# Redesigning a nanobody against an SIS domain-containing protein

The target, an SIS domain-containing protein from Candidatus Coproplasma: MENKSKAESYIGFCLRARKITLGTGAVDCLKRGVCLIIVCSTGSQNCFSLAQKFARRHSCPLMVCHCGLGRAVNKPGCKIAAVTDFQLAKAIVGAADENFELYAGGIN

The starting nanobody, numbered sequentially along its chain: QVQLVESGGGLVRTGGSLRLSCAASGSDSGILQAKWYRQAPGLQREWIATIFSTGSTRYASSVEGRFTGSRENEETVYLYLNNLEPEDTAVYYCEVIAERTYASYWGQGTQVTVSS

A model of the two together, with the target as the first chain:
């Protein structure tokens, strides 16, 4: 029985390895090393705009979590997270699906 | 620089089929994710299909069961349009998220016209 997508499993590893920063304020404070921004689909329009800004700031991909980001990162109410390891971010992006969908971020 | 070329549109009769393609070109032009949209005259652009990094797909209810998206390779995706109806007449666009830049790119669109 499969309970998680591959993307969610990689996010779990980021938590254990301390390679993910949770929450809008904490993410806003990061100066470098941000490799992927994940935003919850239940976030407000302002929340989505902020996530897009973060992704452009760090020239990294943007991903929307449709299956409850707070649940995926074990922090109820979490609307934004930042992955701070390049290889883990790349694995998550490569595992994108209907629950962890890519949106335009990055350069341009 | 990533360039997208959509092709495969044309005039077809009700009940007919077409295959649209969306090909990215340029150095290191991998497609991480592709979306298909359409826009009929006087209407808003409508999302119709997504092809994810994994190759899995999702469809708008208006086309589910009739349209099929697939990935040919890292640079090309298809949209198969089957059992076409006049309501499917529109310009069809692809939007891709490119691996190198993580930015979205749009093609110029390809016209599909379905006659009665």
């Amino acid at each position: 029985m499969e309970n998680k997508s591959k993307a969610e499993s990689y996010i779990g590893f980021c938590l254990r390895a301390r390679k993910i920063t949770l929450g809008t304020g904490a993410v806003d404070c990061l100066k470098r090393g941000v490799c992927l921004i994940i935003v919850c689909s239940t976030g407000s329009q302002n929340c989505f705009s902020l996530a897009q800004k973060f992704a452009r700031r760090h020239s990294c991909p943007l991903m929307v979590c449709h299956c409850g980001l707070g649940r995926a990162v074990n922090k109820p109410g979490c609307k934004i997270a930042a992955v701070t390891d390049f290889q883990l971010a790349k694995a998550i992006v490569g595992a994108a699906d209907e629950n962890f969908e890519l949106y335009a971020g990055g350069i341009n | 620089q990533v360039q997208l070329v959509e092709s495969g549109g044309g005039l077809v009769r009700t009940g007919g089929s077409l295959r649209l393609s969306c090909a990215a070109s340029g150095s290191d032009s991998g497609i991480l994710q592709a979306k298909w949209y359409r826009q009929a005259p006087g209407l808003q652009r409508e999302w119709i299909a997504t092809i994810f990094s994994t190759g899995s797909t999702r469809y708008a209810s208006s086309v589910e069961g009739r349209f099929t998206g697939s990935r040919e390779n890292e640079e090309t995706v298809y949209l198969y349009l089957n059992n076409l109806e006049p309501e499917d007449t529109a310009v069809y666009y692809c939007e891709v998220i490119a691996e190198r830049t993580y930015a979205s790119y749009w093609g110029q669109g390809t016209q599909v016209t379905v006659s009665s």

All structures and binding effects here are computed predictions, not measurements.

## Round 1: Phe52 to Ser, Ser53 to Glu

In the binder's CDR2, Phe52 rests against target Asp97, Glu98 and Glu101, while Ser53 hydrogen-bonds to the backbone of target Val93. Which way would swapping them for Ser and Glu move predicted binding?

Sharply downward, with no reliable pose. Ser probably covers too little surface, and Glu brings negative charge near an acidic patch. The starting design remains the incumbent.

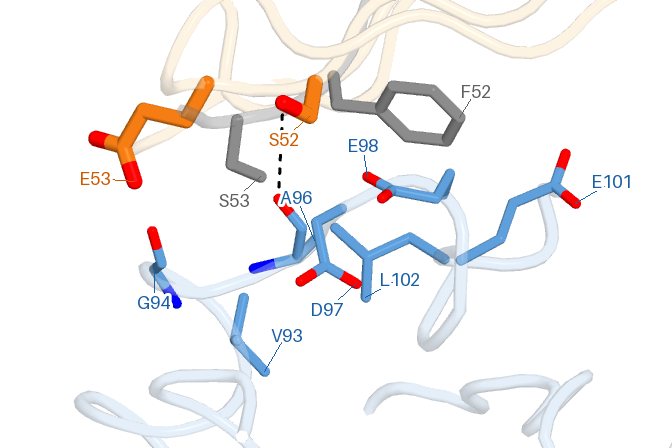
Phe52 to Ser and Ser53 to Glu near target Val93, Asp97 and Glu101, with old side chains gray, new ones orange and target residues blue. The close-ups each come from a single predicted structure, whose polar contacts are dashed; only those that persist from model to model count as bonds in the text.

## Round 2: Leu32 to Tyr, Phe52 to Met

Binder Leu32, in CDR1, touches target Val93 and Leu102. With Tyr there and Met replacing Phe52 on the acidic patch, is the modelled binder tighter or looser than the incumbent?

Much looser, and it cannot be placed confidently. Tyr may crowd that hydrophobic spot, though neither swap is tested alone.

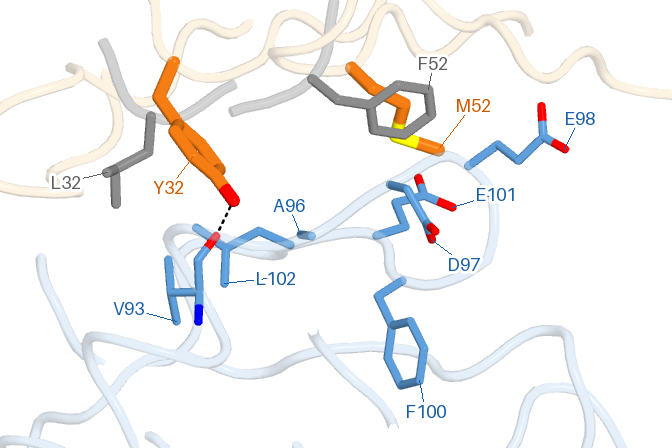
Leu32 to Tyr and Phe52 to Met near target Val93, Glu101 and Leu102.

## Round 3: Phe52 to Leu, Ser56 to His

Binder Ser56 only grazes target Asp97 and Glu98, which Phe52 covers. What is the expected effect of Phe52 to Leu with Ser56 to His?

Likely a large loss, with no dependable pose. Branched Leu may fit the patch poorly, or His may intrude.

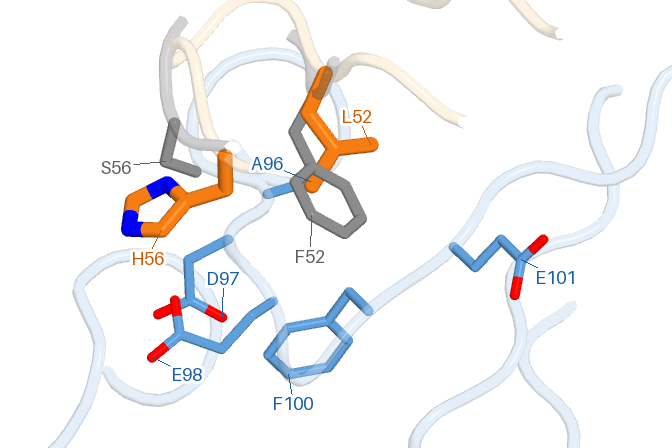
Phe52 to Leu and Ser56 to His beside target Asp97, Glu98 and Glu101.

## Round 4: Phe52 to Tyr, Arg58 to Tyr, Ile97 to Thr

Binder Arg58 joins Phe52 against target Glu98, and CDR3's Ile97 contacts target Leu102 and Tyr103. Are Tyr52, Tyr58 and Thr97 together deleterious to predicted binding?

Yes, severely, and the pose becomes uncertain. Giving up both a positive charge near acids and a hydrophobic contact is a plausible cause.

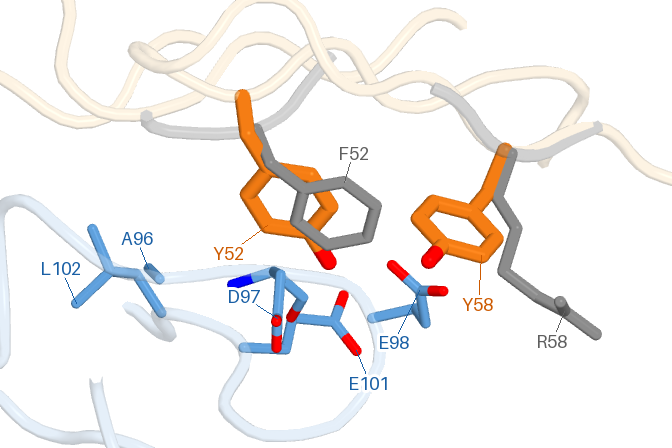
Phe52 to Tyr and Arg58 to Tyr, overlaid on the incumbent's pose near target Glu98 and Glu101.

## Round 5: Lys35 to Val, Thr101 to Ile, Tyr105 to Glu

Binder Lys35 forms a salt bridge with target Glu101. In CDR3, Thr101 brushes target Gly106 and Ile107, and Tyr105 hydrogen-bonds to target Asn108. Do Val35, Ile101 and Glu105 raise, lower or preserve computed binding?

They lower it greatly. None holds a steady contact, and binder Arg58 leaves target Glu98. The missing salt bridge is a natural suspect.

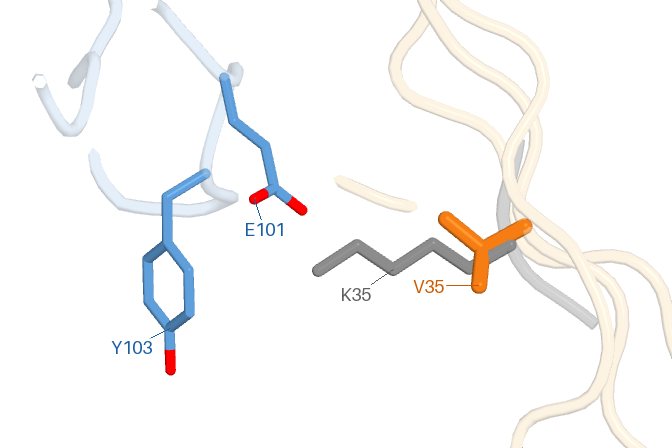
Lys35 to Val beside target Glu101 and Tyr103.

## Round 6: Phe52 to Pro, Ser104 to Asn, Tyr105 to Phe

Binder Phe52 covers the acidic patch, Ser104 skims target Ala104, and Tyr105 bonds to target Asn108. Is predicted binding preserved, improved or reduced with Pro52, Asn104 and Phe105?

Heavily reduced, without a convincing pose. Pro may distort CDR2, and Phe lacks Tyr's hydrogen-bonding hydroxyl.

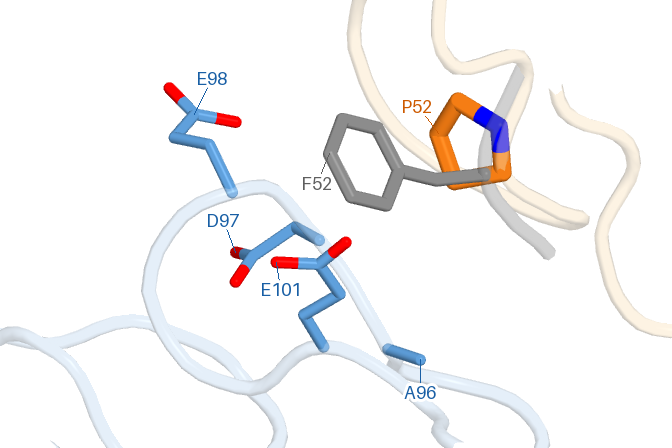
Phe52 to Pro, overlaid on the incumbent's pose near target Asp97, Glu98 and Glu101.

## Round 7: Gln33 to Asn, Phe52 to Met, Ser53 to Phe

Binder Gln33 and Ser53 hydrogen-bond to the target backbone at Leu102 and Val93, flanking Phe52's patch. Where would Asn33, Met52 and Phe53 send modelled binding?

Far downward, and no trustworthy pose emerges. Shorter Asn may not reach the backbone, while Phe's side chain cannot replace Ser's bond.

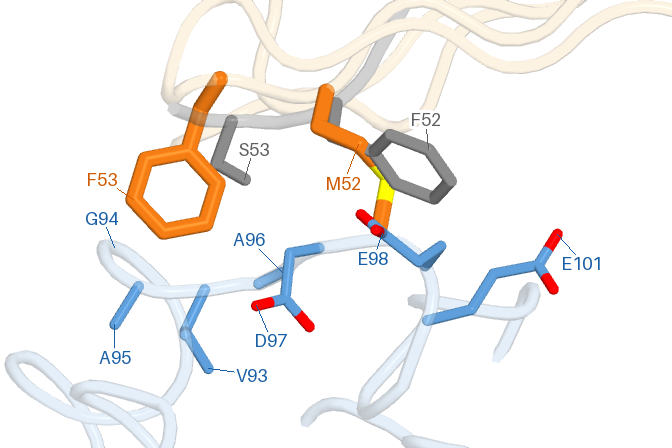
Ser53 to Phe and Phe52 to Met, overlaid on the incumbent's pose near target Val93, Gly94 and Glu101.

## Round 8: Phe52 to Met, Ile97 to Phe

Binder Phe52 lies on the acidic patch, and Ile97 on target Leu102 and Tyr103. Do Met52 and Phe97 make a tighter or looser predicted binder?

Tighter, and this becomes the incumbent. Met52 keeps the same partners, while Phe97 reaches target Pro61, Val93, Leu102 and Ile107. The pose shifts: binder Tyr102 gains a hydrogen bond to target Cys35's backbone and meets helix residues Phe86 and Lys90, although binder Arg58 stops packing against target Glu98. The larger ring at 97 plausibly fills hydrophobic space, but the swaps share the credit.

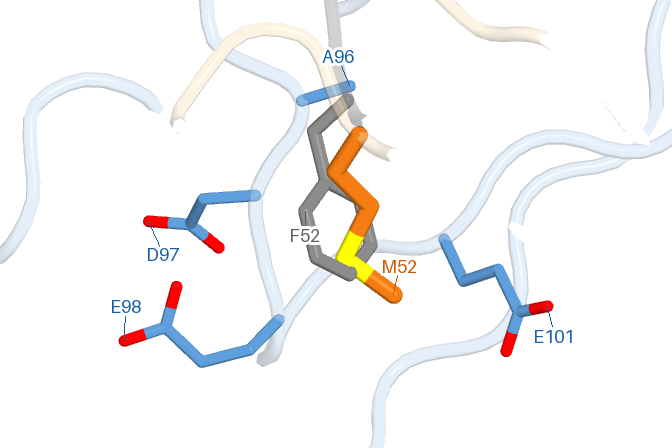
Phe52 to Met against target Asp97, Glu98 and Glu101.

## Round 9: Gln33 to Glu, Ser53 to Gly, Ala103 to Arg

Binder Gln33 still bonds to target Leu102's backbone, while Ser53 and Ala103 lightly touch target Ala96 and Ile107, respectively. What should we expect from Glu33, Gly53 and Arg103?

Likely a steep loss in binding, with the pose unresolved. Glu loses Gln's hydrogen-bond donor and may be repelled by target Glu101.

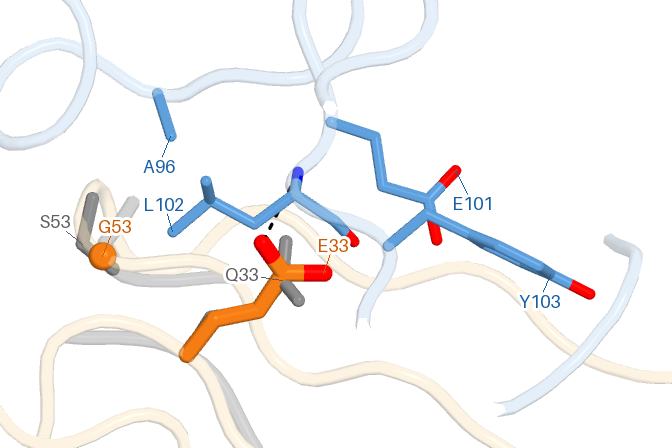
Gln33 to Glu and Ser53 to Gly near target Ala96, Glu101 and Leu102.

## Round 10: Leu32 to Ile, Tyr102 to Glu

Binder Leu32 contacts target Val93, Gly94 and Leu102. Besides bonding to target Cys35, binder Tyr102 nestles among target Pro61, Phe86, Ala89, Lys90 and Val93. Are Ile32 and Glu102 predicted to harm binding?

Yes, badly. Ile32 retains only target Leu102. Glu102 gains a salt bridge to target Lys90 and still touches Val93, which apparently cannot make up for the lost packing.

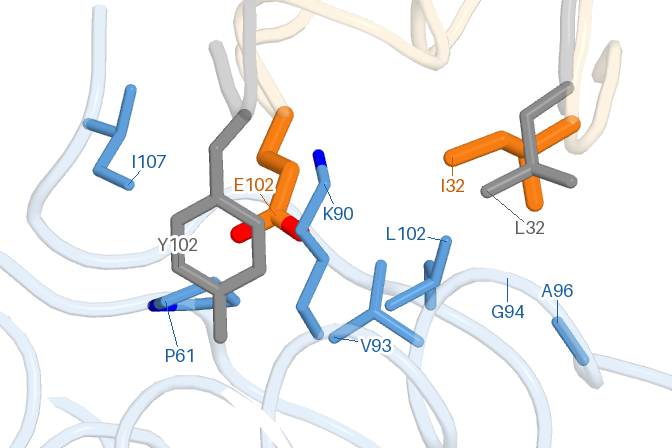
Tyr102 to Glu and Leu32 to Ile near target Lys90, Val93 and Leu102.

## Round 11: Ser56 to Met, Tyr102 to Pro

Binder Ser56 now hydrogen-bonds to target Glu98, and Tyr102 occupies its largely hydrophobic pocket. Do Met56 and Pro102 raise, lower or preserve modelled binding?

They lower it substantially. Met56 touches target Glu98 without the bond, and Pro102 only skims target Pro61 and Ile107, probably leaving the pocket unfilled.

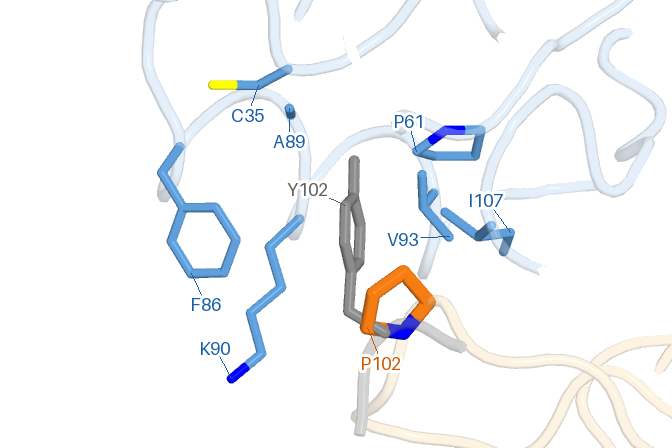
Tyr102 to Pro near target Pro61, Phe86 and Ile107.

## Round 12: Lys35 to His, Tyr102 to Lys, Ala103 to Leu

Binder Lys35 pairs with target Glu101, bonds to Leu102's backbone and leans on Tyr103. Binder Tyr102 fills its pocket, and Ala103 grazes target Ile107. Is computed binding preserved, improved or reduced with His35, Lys102 and Leu103?

Greatly reduced, leaving no credible pose. Shorter, mostly neutral His likely forfeits the salt bridge, while Lys puts positive charge beside target Lys90.

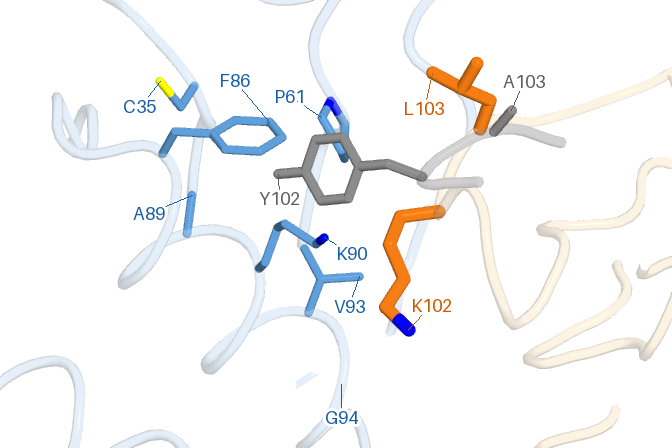
Tyr102 to Lys and Ala103 to Leu near target Pro61, Phe86 and Lys90.

## Round 13: Thr50 to His, Met52 to Arg

Binder Thr50 hydrogen-bonds to target Glu101, beside Met52 on the acidic patch. In which direction would His50 and Arg52 move predicted binding?

Steeply downward, with no settled pose. Arg looks complementary to the acids, but these bulkier residues may not fit.

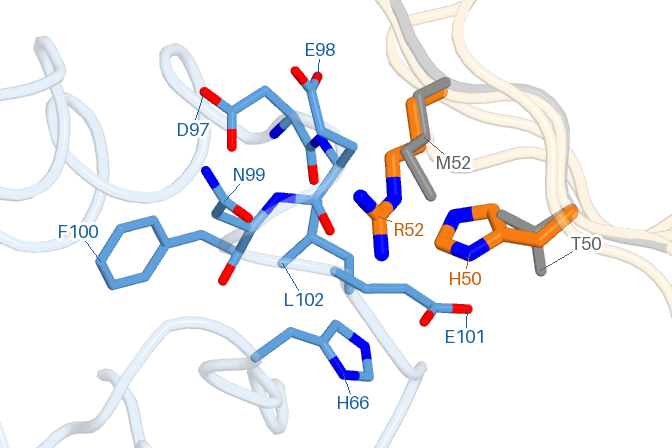
Met52 to Arg and Thr50 to His, overlaid on the incumbent's pose near target Asp97, Glu98 and Glu101.

## Round 14: Thr50 to Arg, Ser56 to His, Tyr102 to Phe

Binder Thr50, Ser56 and Tyr102 hydrogen-bond to target Glu101, Glu98 and Cys35, respectively. With Arg50, His56 and Phe102, is the modelled binder tighter or looser?

Far looser. His56 keeps its bond, but Arg50 merely touches target Glu101, and Phe102 fills the pocket without bonding to Cys35. Binder Met52 also slips off target Asp97 and Glu98. The two missing hydrogen bonds may matter.

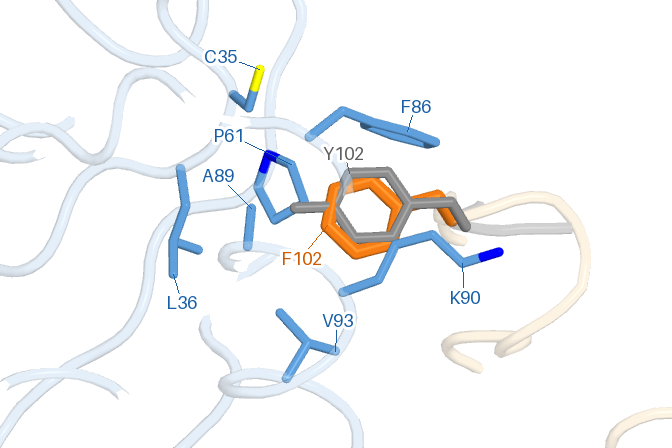
Tyr102 to Phe among target Cys35, Pro61, Phe86 and Lys90.

## Round 15: Thr50 to Tyr, Thr54 to Asn

Binder Thr50 bonds to target Glu101, while Thr54 brushes the target's Ala96 to Glu98 loop. What is the likely effect of Tyr50 with Asn54?

A large predicted loss, and no reliable pose. Every larger residue tried at 50 has accompanied a loss, suggesting that space is tight.

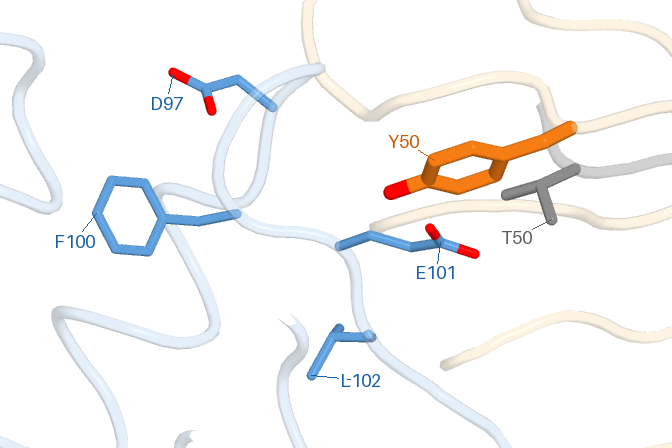
Thr50 to Tyr near target Asp97, Phe100 and Glu101.

## Round 16: Met52 to Phe, Ser56 to Gly, Thr57 to Val

Binder Met52 covers the acidic patch, Ser56 bonds to target Glu98, and Thr57 has no lasting contact. Are Phe52, Gly56 and Val57 deleterious to predicted binding?

No, they are advantageous, and all carry forward. Phe52 covers the same residues, while Gly56 and Val57 just graze target Glu98. Binder Phe97 trades target Pro61 and Val93 for Tyr103 and Ala104, and binder Arg58 loses a salt bridge to target Glu101. These contacts do not explain the gain.

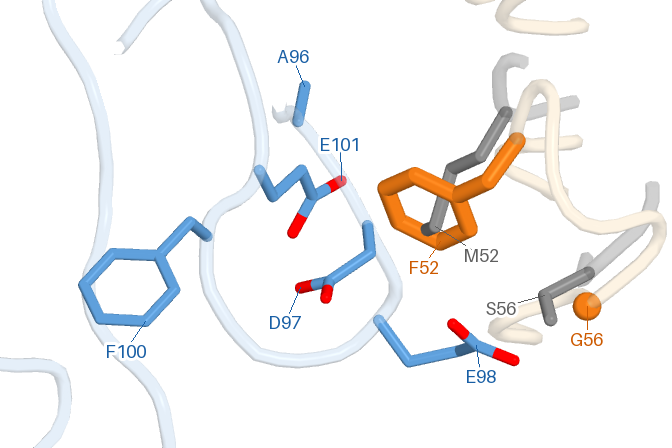
Met52 to Phe and Ser56 to Gly beside target Asp97, Glu98 and Glu101.

## What the target wants

The best design, from round 16: QVQLVESGGGLVRTGGSLRLSCAASGSDSGILQAKWYRQAPGLQREWIATIFSTGGVRYASSVEGRFTGSRENEETVYLYLNNLEPEDTAVYYCEVFAERTYASYWGQGTQVTVSS

It differs from the start by Ser56 to Gly, Thr57 to Val and Ile97 to Phe. Its predicted binding is far better, with moderate confidence in the interface.

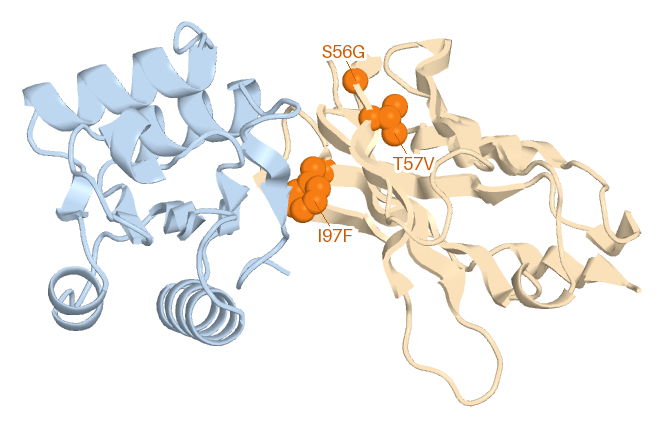
The final complex, with the target pale blue, the binder pale orange and changed side chains as orange spheres.

The predictions favor hydrophobic binder residues, Leu32 and Phe97, against target Leu102, with binder Gln33 bonding to that strand's backbone. Binder Tyr102 supplies both a ring for the pocket by target Pro61 and Phe86 and a hydrogen bond to target Cys35.

Target Glu101 appears best served by the binder's positive Lys35 and small, polar Thr50. Phe or Met at binder position 52 covers the acidic patch, while binder Thr54 and Arg58 hydrogen-bond to target Glu98.

The predictions discourage bulk at binder position 50, new negative charge near the acidic patch, and replacing binder Lys35 or Tyr102. Because swaps always came in groups, each preference remains an inference.